Side-chain swaps in a minibinder for a metal-sensing repressor

The target is a metal-sensing transcriptional repressor from Cyanophyceae.

Target sequence: MSTESHSHFSPSVHSHPHHHSEESLRAIVNRLSRIEGHVRGIKTMVQDSRPCPEVLIQIAAVRGALDRVARLILDEHLDKCVTRAAQEGRIDQELAELKAALDHFLG

Starting binder sequence: NMEGLRKLLEMVELWQAKIAASPGGSMSRAVAVKAAKLLIESFRRIMDGEGDPDEVVQEFAEFLEAQ

Backbone model:
């Protein structure tokens, strides 16, 4: 039985909807952990003098994986912006925040 | 994909400028929520490669013009 319950959550604000936030956070962290291992593998390939094209294919794969993580983070943020706009009536402000998030994502 | 996404953001800028220039300087809440949802849907479709980016942008532009 895991005993980490107290350390995983600050005594959390309340149960709703932090379960969804926690699940989303775990998915993002798990993907980042896999990317971390993938990068470590690329380091080994370079140390082993693997052919340049093989290394570059792996680098491209890591870049794609990072893009998917960024998209996941952005999607959650966008959904929250829409929810706040629907509930709180600060529509012009939420639309501006939405545009800014998309601008930052695009660079 | 990037070009279509930038066009979507340009449409938002033009629409916000139009609202700011209007008497009263605001939009109805229902229209604003619908625009935000359509913007996000359009963004996701372009990112996912679902449909022609130019057509997705045009659909968003037509929605805004109808308001």
């Amino acid at each position: 039985m895991s005993t980490e319950s107290h350390s995983h959550f600050s005594p959390s604000v309340h149960s709703h909807p932090h379960h969804h936030s926690e699940e989303s956070l775990r998915a993002i962290v798990n993907r980042l952990s896999r990317i971390e291992g993938h990068v470590r593998g690329i380091k080994t390939m370079v140390q082993d003098s693997r052919p340049c094209p093989e290394v570059l294919i792996q680098i491209a794969a890591v870049r794609g994986a990072l893009d998917r993580v960024a998209r996941l983070i952005l999607d959650e943020h966008l959904d929250k912006c829409v929810t706040r706009a629907a509930q709180e009536g600060r529509i012009d402000q939420e639309l501006a925040e939405l545009k800014a998030a998309l601008d930052h994502f695009l660079g | 994909n990037m070009e279509g996404l930038r066009k979507l953001l340009e449409m938002v800028e033009l629409w916000q400028a139009k609202i700011a220039a209007s008497p009263g300087g605001s939009m109805s809440r229902a229209v604003a929520v619908k625009a935000a949802k359509l913007l996000i849907e359009s963004f996701r479709r372009i990112m996912d490669g679902e449909g022609d980016p130019d057509e997705v942008v045009q659909e968003f532009a037509e929605f805004l013009e109808a308001q």

Every structure and binding outcome here is a computed prediction, with no measurement behind it.

The first design swaps L9, in the binder's first helix, for valine. The starting binder cannot be placed reliably on the target, so the leucine's contacts are unknown. Is L9V predicted to be a favourable change for binding?

Result: Yes, highly favourable, and this design becomes the current lead. V9 rests against the target's L102. Valine may fit this spot more readily than leucine, though without a starting pose the reason is uncertain.

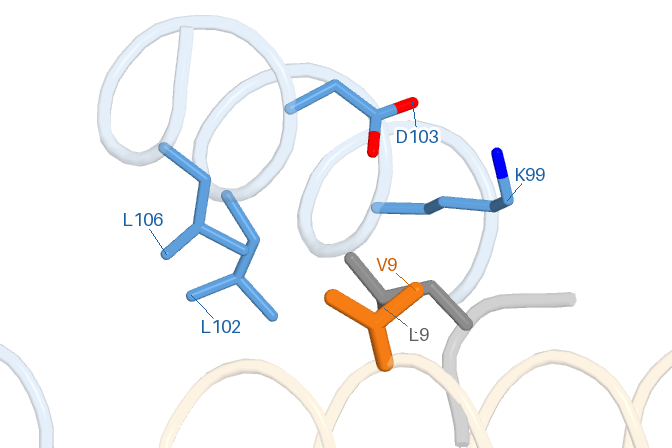
L9V near target K99, L102, D103 and L106, with the old side chain gray, the new one orange and target residues blue. Each close-up shows one of several predicted models, with close polar atoms joined by dashes; the text counts only contacts that most of the models share.

In the binder's second helix, I40 lies against target L78 and V82. Does I40R weaken or strengthen the association?

Result: It strengthens the predicted association, and the swap is kept. R40 still touches target L78 and forms salt bridges with D75 and D79, which the binder's R44 gives up. Position 40 may be the better place from which to reach this acidic patch.

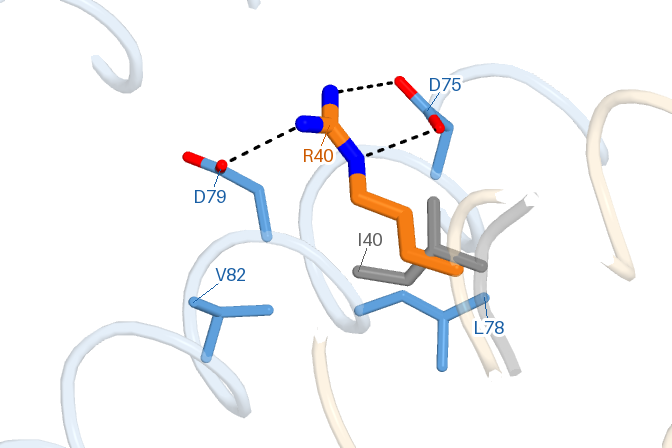
I40R beside target D75, L78, D79 and V82.

Binder W15 touches target I91 and L95, binder A32 touches I91, and binder V33 touches A85 and A86. What is the binding outcome of making W15G, A32Y and V33M together?

Result: A large predicted reduction, so the current lead stays. G15 only grazes target L95, Y32 reaches target A85, I91 and L95, and M33 shifts to target V82. Binder R6, K37 and F43 also lose contacts. Trading a broad ring for glycine probably removes packing and loosens the helix, but no swap can be blamed alone.

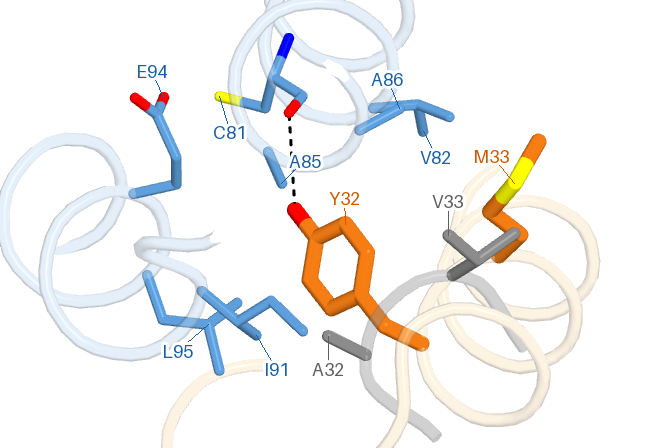
A32Y and V33M near target V82, A85, A86, I91 and L95.

Binder V12 sits on target L95 and L98, binder A36 sits on V82, and binder L39 brushes L78. What do V12I, A36L and L39I together do to affinity?

Result: They leave predicted affinity about unchanged and are not kept. I12 adds target K99, L36 adds target C81, I91 and L95, and I39 still only brushes L78. Binder W15 gains a hydrogen bond to target D92, while binder Q16 leaves L95. Extra contact does not always make a better design.

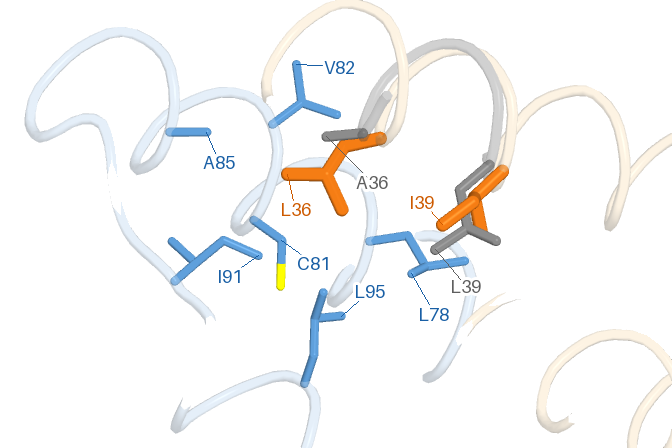
A36L and L39I near target L78, C81, V82, I91 and L95.

Binder L39 has only that light contact with target L78. What is the net effect on binding when the current lead takes L39Y?

Result: A large net loss in predicted binding, and leucine stays. Y39 presses on target L78 and L98, but binder R40 loses its bridge to D75 and its packing against D79, and binder R29 leaves target A86. The bulky, polar-tipped ring plausibly wedges the surfaces out of alignment.

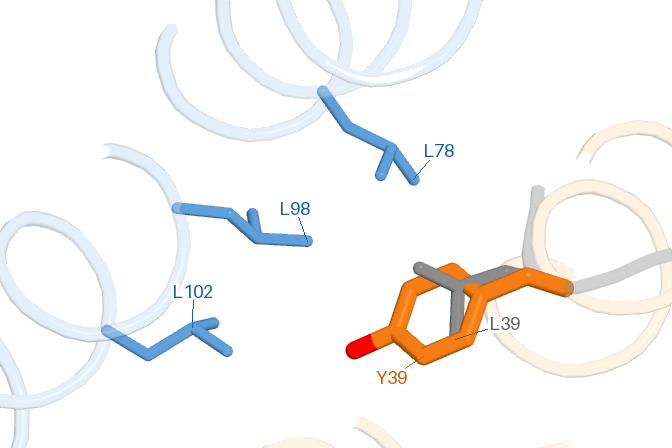
L39Y beside target L78, L98 and L102.

Binder R40 pairs with target D75 and D79 and lies along L78. In which direction does R40W push binding?

Result: Downward, in the prediction, so arginine stays. W40 touches target L78 and D79 but cannot form salt bridges. A large, rigid ring seems poorly suited to this acidic edge.

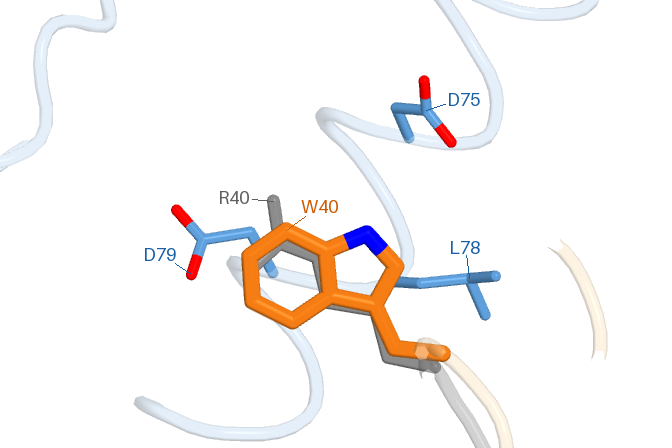
R40W beside target D75, L78 and D79.

Binder N1 grazes target D67, while binder R44 grazes target R71 and binder M47 rests against it. Is the combination of N1E, R44E and M47Q favourable for binding?

Result: No, it is predicted to be unfavourable and is set aside. E1 skims target D67 and R71, E44 has no lasting contact, and Q47 stays on R71. Binder R40 loses its bridge to target D75, and binder R6 leaves L106. Negative charge near the target's aspartates may contribute, but this design does not separate the swaps.

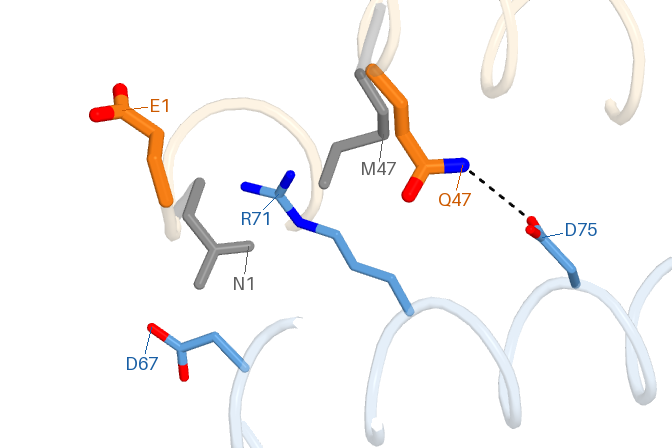
M47Q and N1E near target D67, R71 and D75.

In the first helix, binder L5 touches target F105 and L106. Does L5F weaken or strengthen the association?

Result: It strengthens the modelled association, and F5 joins V9 and R40 in the current lead. The ring keeps the old contacts and extends to target A70, R71 and L74. Binder M2, L8 and V9 gain contacts with target F105, L74 and K99, respectively. Phenylalanine appears to fill a space between target helices that leucine cannot span.

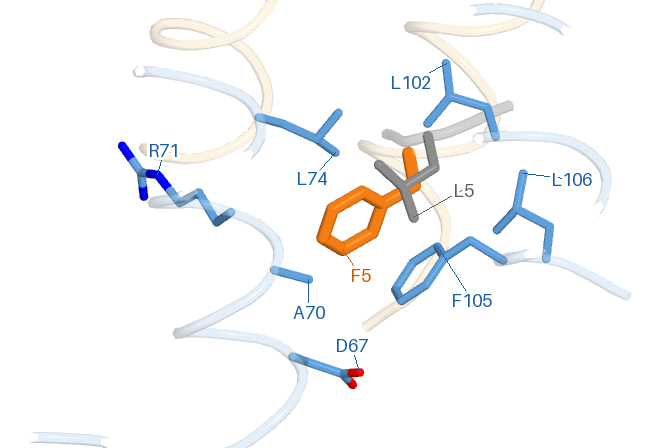
L5F among target A70, R71, L74, F105 and L106.

Binder R44 makes only glancing contact with target R71. What is the binding outcome of R44Q?

Result: No meaningful shift is predicted, and the current lead is unchanged. Q44 lightly touches target R71 and D75, and binder R40 loses its bridge to D75. That bridge, like the charge at position 44, seems dispensable.

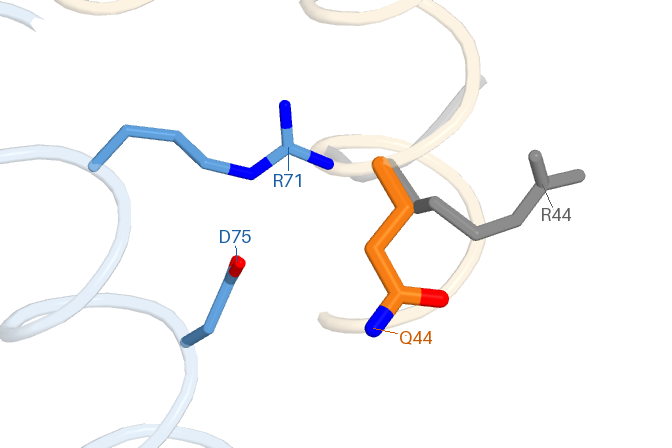
R44Q near target R71 and D75.

The binder's small A36 sits against target V82. What does A36I do to affinity?

Result: It leaves computed affinity much as it was, and alanine stays. I36 adds target C81, but binder L8 loses target L74, and binder L39 and F43 lose L78. The local gain may be offset by looser packing elsewhere.

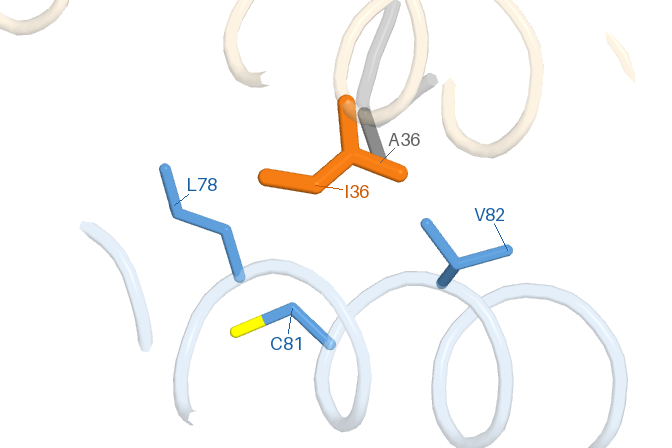
A36I beside target L78, C81 and V82.

Binder V12 rests on target L95 and L98. What is the net effect of V12I alone?

Result: No net effect is predicted, and valine stays. I12 touches the same residues, while binder A32 loses target I91. The longer side chain apparently finds nothing more to hold.

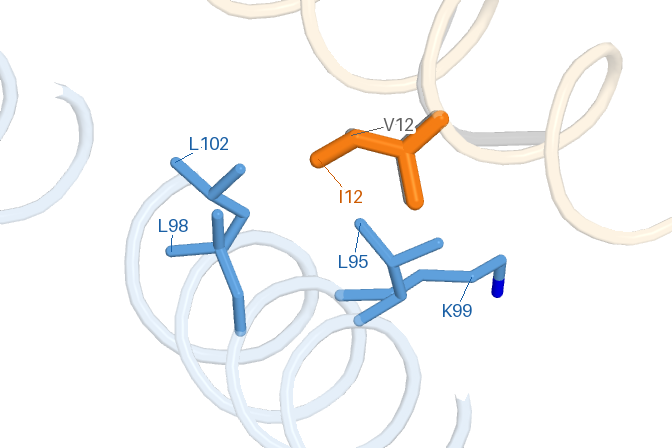
V12I near target L95, L98, K99 and L102.

Binder R29, in the second helix, lies against target A86 and E88. In which direction does R29P push binding?

Result: Nowhere; predicted binding stays put, and the swap is not kept. P29 merely brushes target A85, which suggests that the arginine's contacts contribute little.

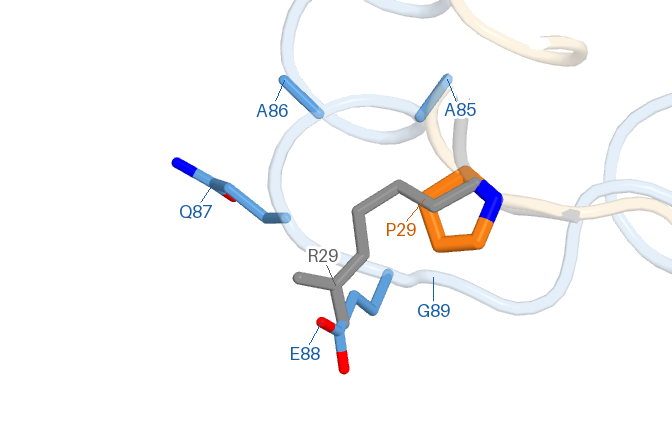
R29P near target A85, A86 and E88.

Binder L8 touches target L74 and L102. Is L8F a favourable change for binding?

Result: No, the prediction is unfavourable, and leucine stays. F8 additionally reaches target L78 and L98, but binder L39 and V12 lose their contacts with those same residues, and binder R29 leaves target A86. The ring probably displaces neighbours from space they already fill.

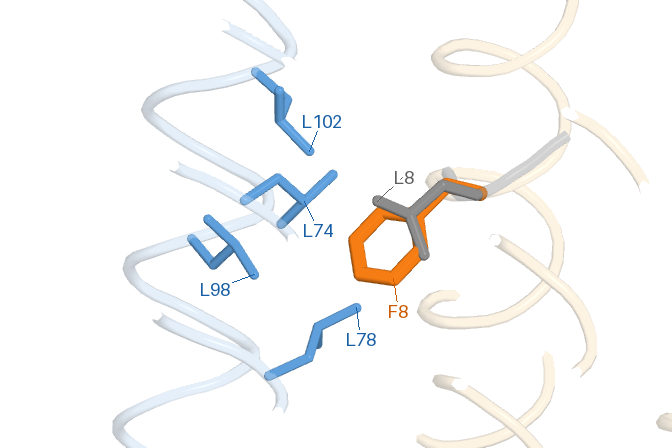
L8F among target L74, L78, L98 and L102.

In the current lead, binder R40 still bridges to target D75 and D79 and touches L78. Does R40Q weaken or strengthen the association?

Result: It is predicted to do neither, so the current lead stands. Q40 lies on target L78 and hydrogen-bonds to D79. A flexible, neutral side chain seems able to stand in for the positive charge.

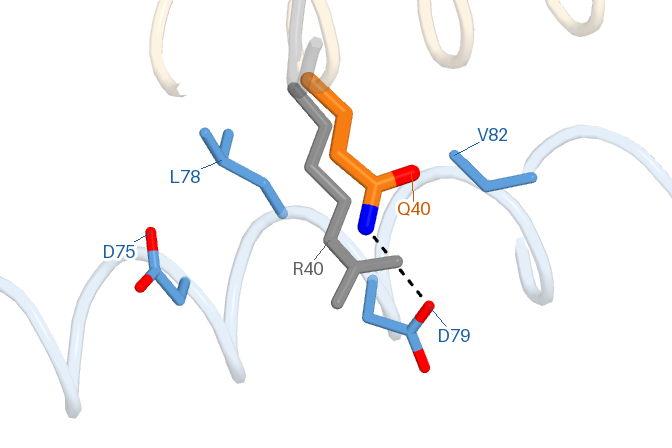
R40Q beside target D75, L78, D79 and V82.

Binder V9 touches target K99 and L102, binder R40 engages D75, L78 and D79, and binder R44 grazes R71. What is the binding outcome of V9R, R40L and R44Q together?

Result: A predicted improvement, and this design becomes the current lead. R9 lies along target K99, L102 and L106 and forms a salt bridge with D103. L40 keeps the packing on target L78 and D79 without the bridges, and Q44 skims R71 and D75. Binder V12 gains target K99, while binder R29 and A32 lose some packing. Arginine plausibly suits position 9 because its stem covers nonpolar surface while its tip reaches an acid. R44Q was neutral alone, but the credit cannot be assigned to any one swap.

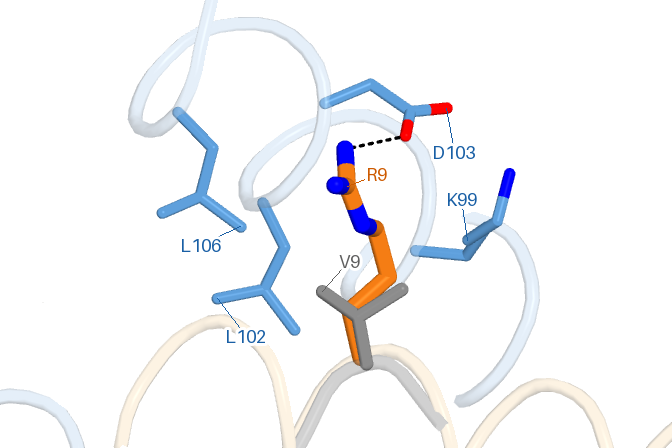
V9R near target K99, L102, D103 and L106.

Binder I19, in the first helix, rests against target D92. What does I19D do to affinity?

Result: It leaves expected affinity about the same, and isoleucine stays. D19 just grazes target D92 and L95, and binder Q16 loses L95. An acid near another acid might be costly, but the contact is perhaps too slight to matter.

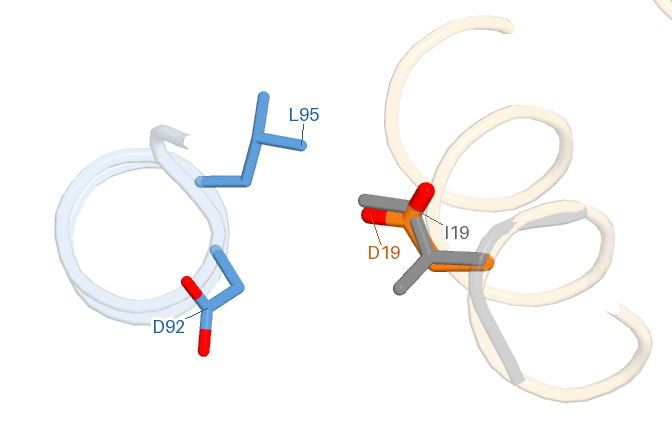
I19D near target D92 and L95.

With R9 in place, binder V12 touches target L95, L98 and K99. What is the net effect of V12I in this setting?

Result: No net effect on predicted binding, and the swap is not kept. I12 meets the same residues, and binder Q16 loses target L95. Either branched side chain seems to serve.

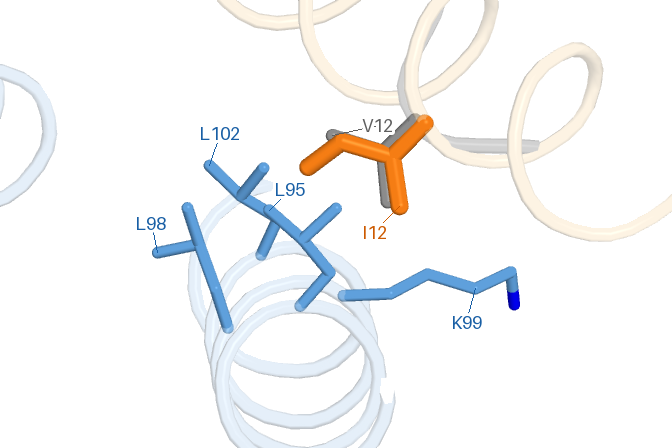
V12I beside target L95, L98, K99 and L102.

The best design overall differs from the start by L5F, L9R, I40L and R44Q. It is predicted to bind far better than the start, with a confidently modelled interface.

Final binder sequence: NMEGFRKLREMVELWQAKIAASPGGSMSRAVAVKAAKLLLESFQRIMDGEGDPDEVVQEFAEFLEAQ

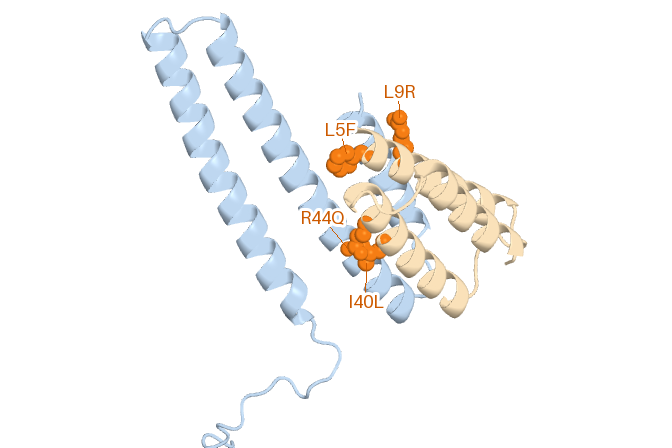
The whole final complex, with the target pale blue, the binder pale orange and side chains that differ from the start as orange spheres.

The predictions favour a binder whose two contacting helices cover the target's nonpolar face with closely sized side chains. On the first helix, they favour phenylalanine at 5, spanning target A70, L74, F105 and L106, leucine at 8 against target L74, L78 and L102, and valine or isoleucine at 12 against target L95 and L98. Binder W15 covers target I91 and L95 and looks worth keeping, though it was never changed alone. At binder position 9, valine does far better than leucine, and the best design has arginine reaching target D103.

On the second helix, binder V33, A36, L39 and F43 follow the target's surface from A86 through V82 and L78 to L74. Binder position 40, facing target L78 and D79, accepts arginine, glutamine or, in combination, leucine, while isoleucine and tryptophan do less well than arginine. Binder E13 and D48 form salt bridges with target K99 and R71, though their value is untested. Binder positions 19, 29 and 36 tolerate the single swaps tried without gain, as does glutamine at 44.

The predictions argue against aromatic rings at binder positions 8, 39 and 40, even where they add contacts. With less certainty, since these came in groups, they also argue against glycine at 15, bulkier residues at 32 and 33, added acids at 1 and 44, and glutamine at 47. Extra bulk seems to help where it reaches uncovered target surface and leaves its neighbours in place.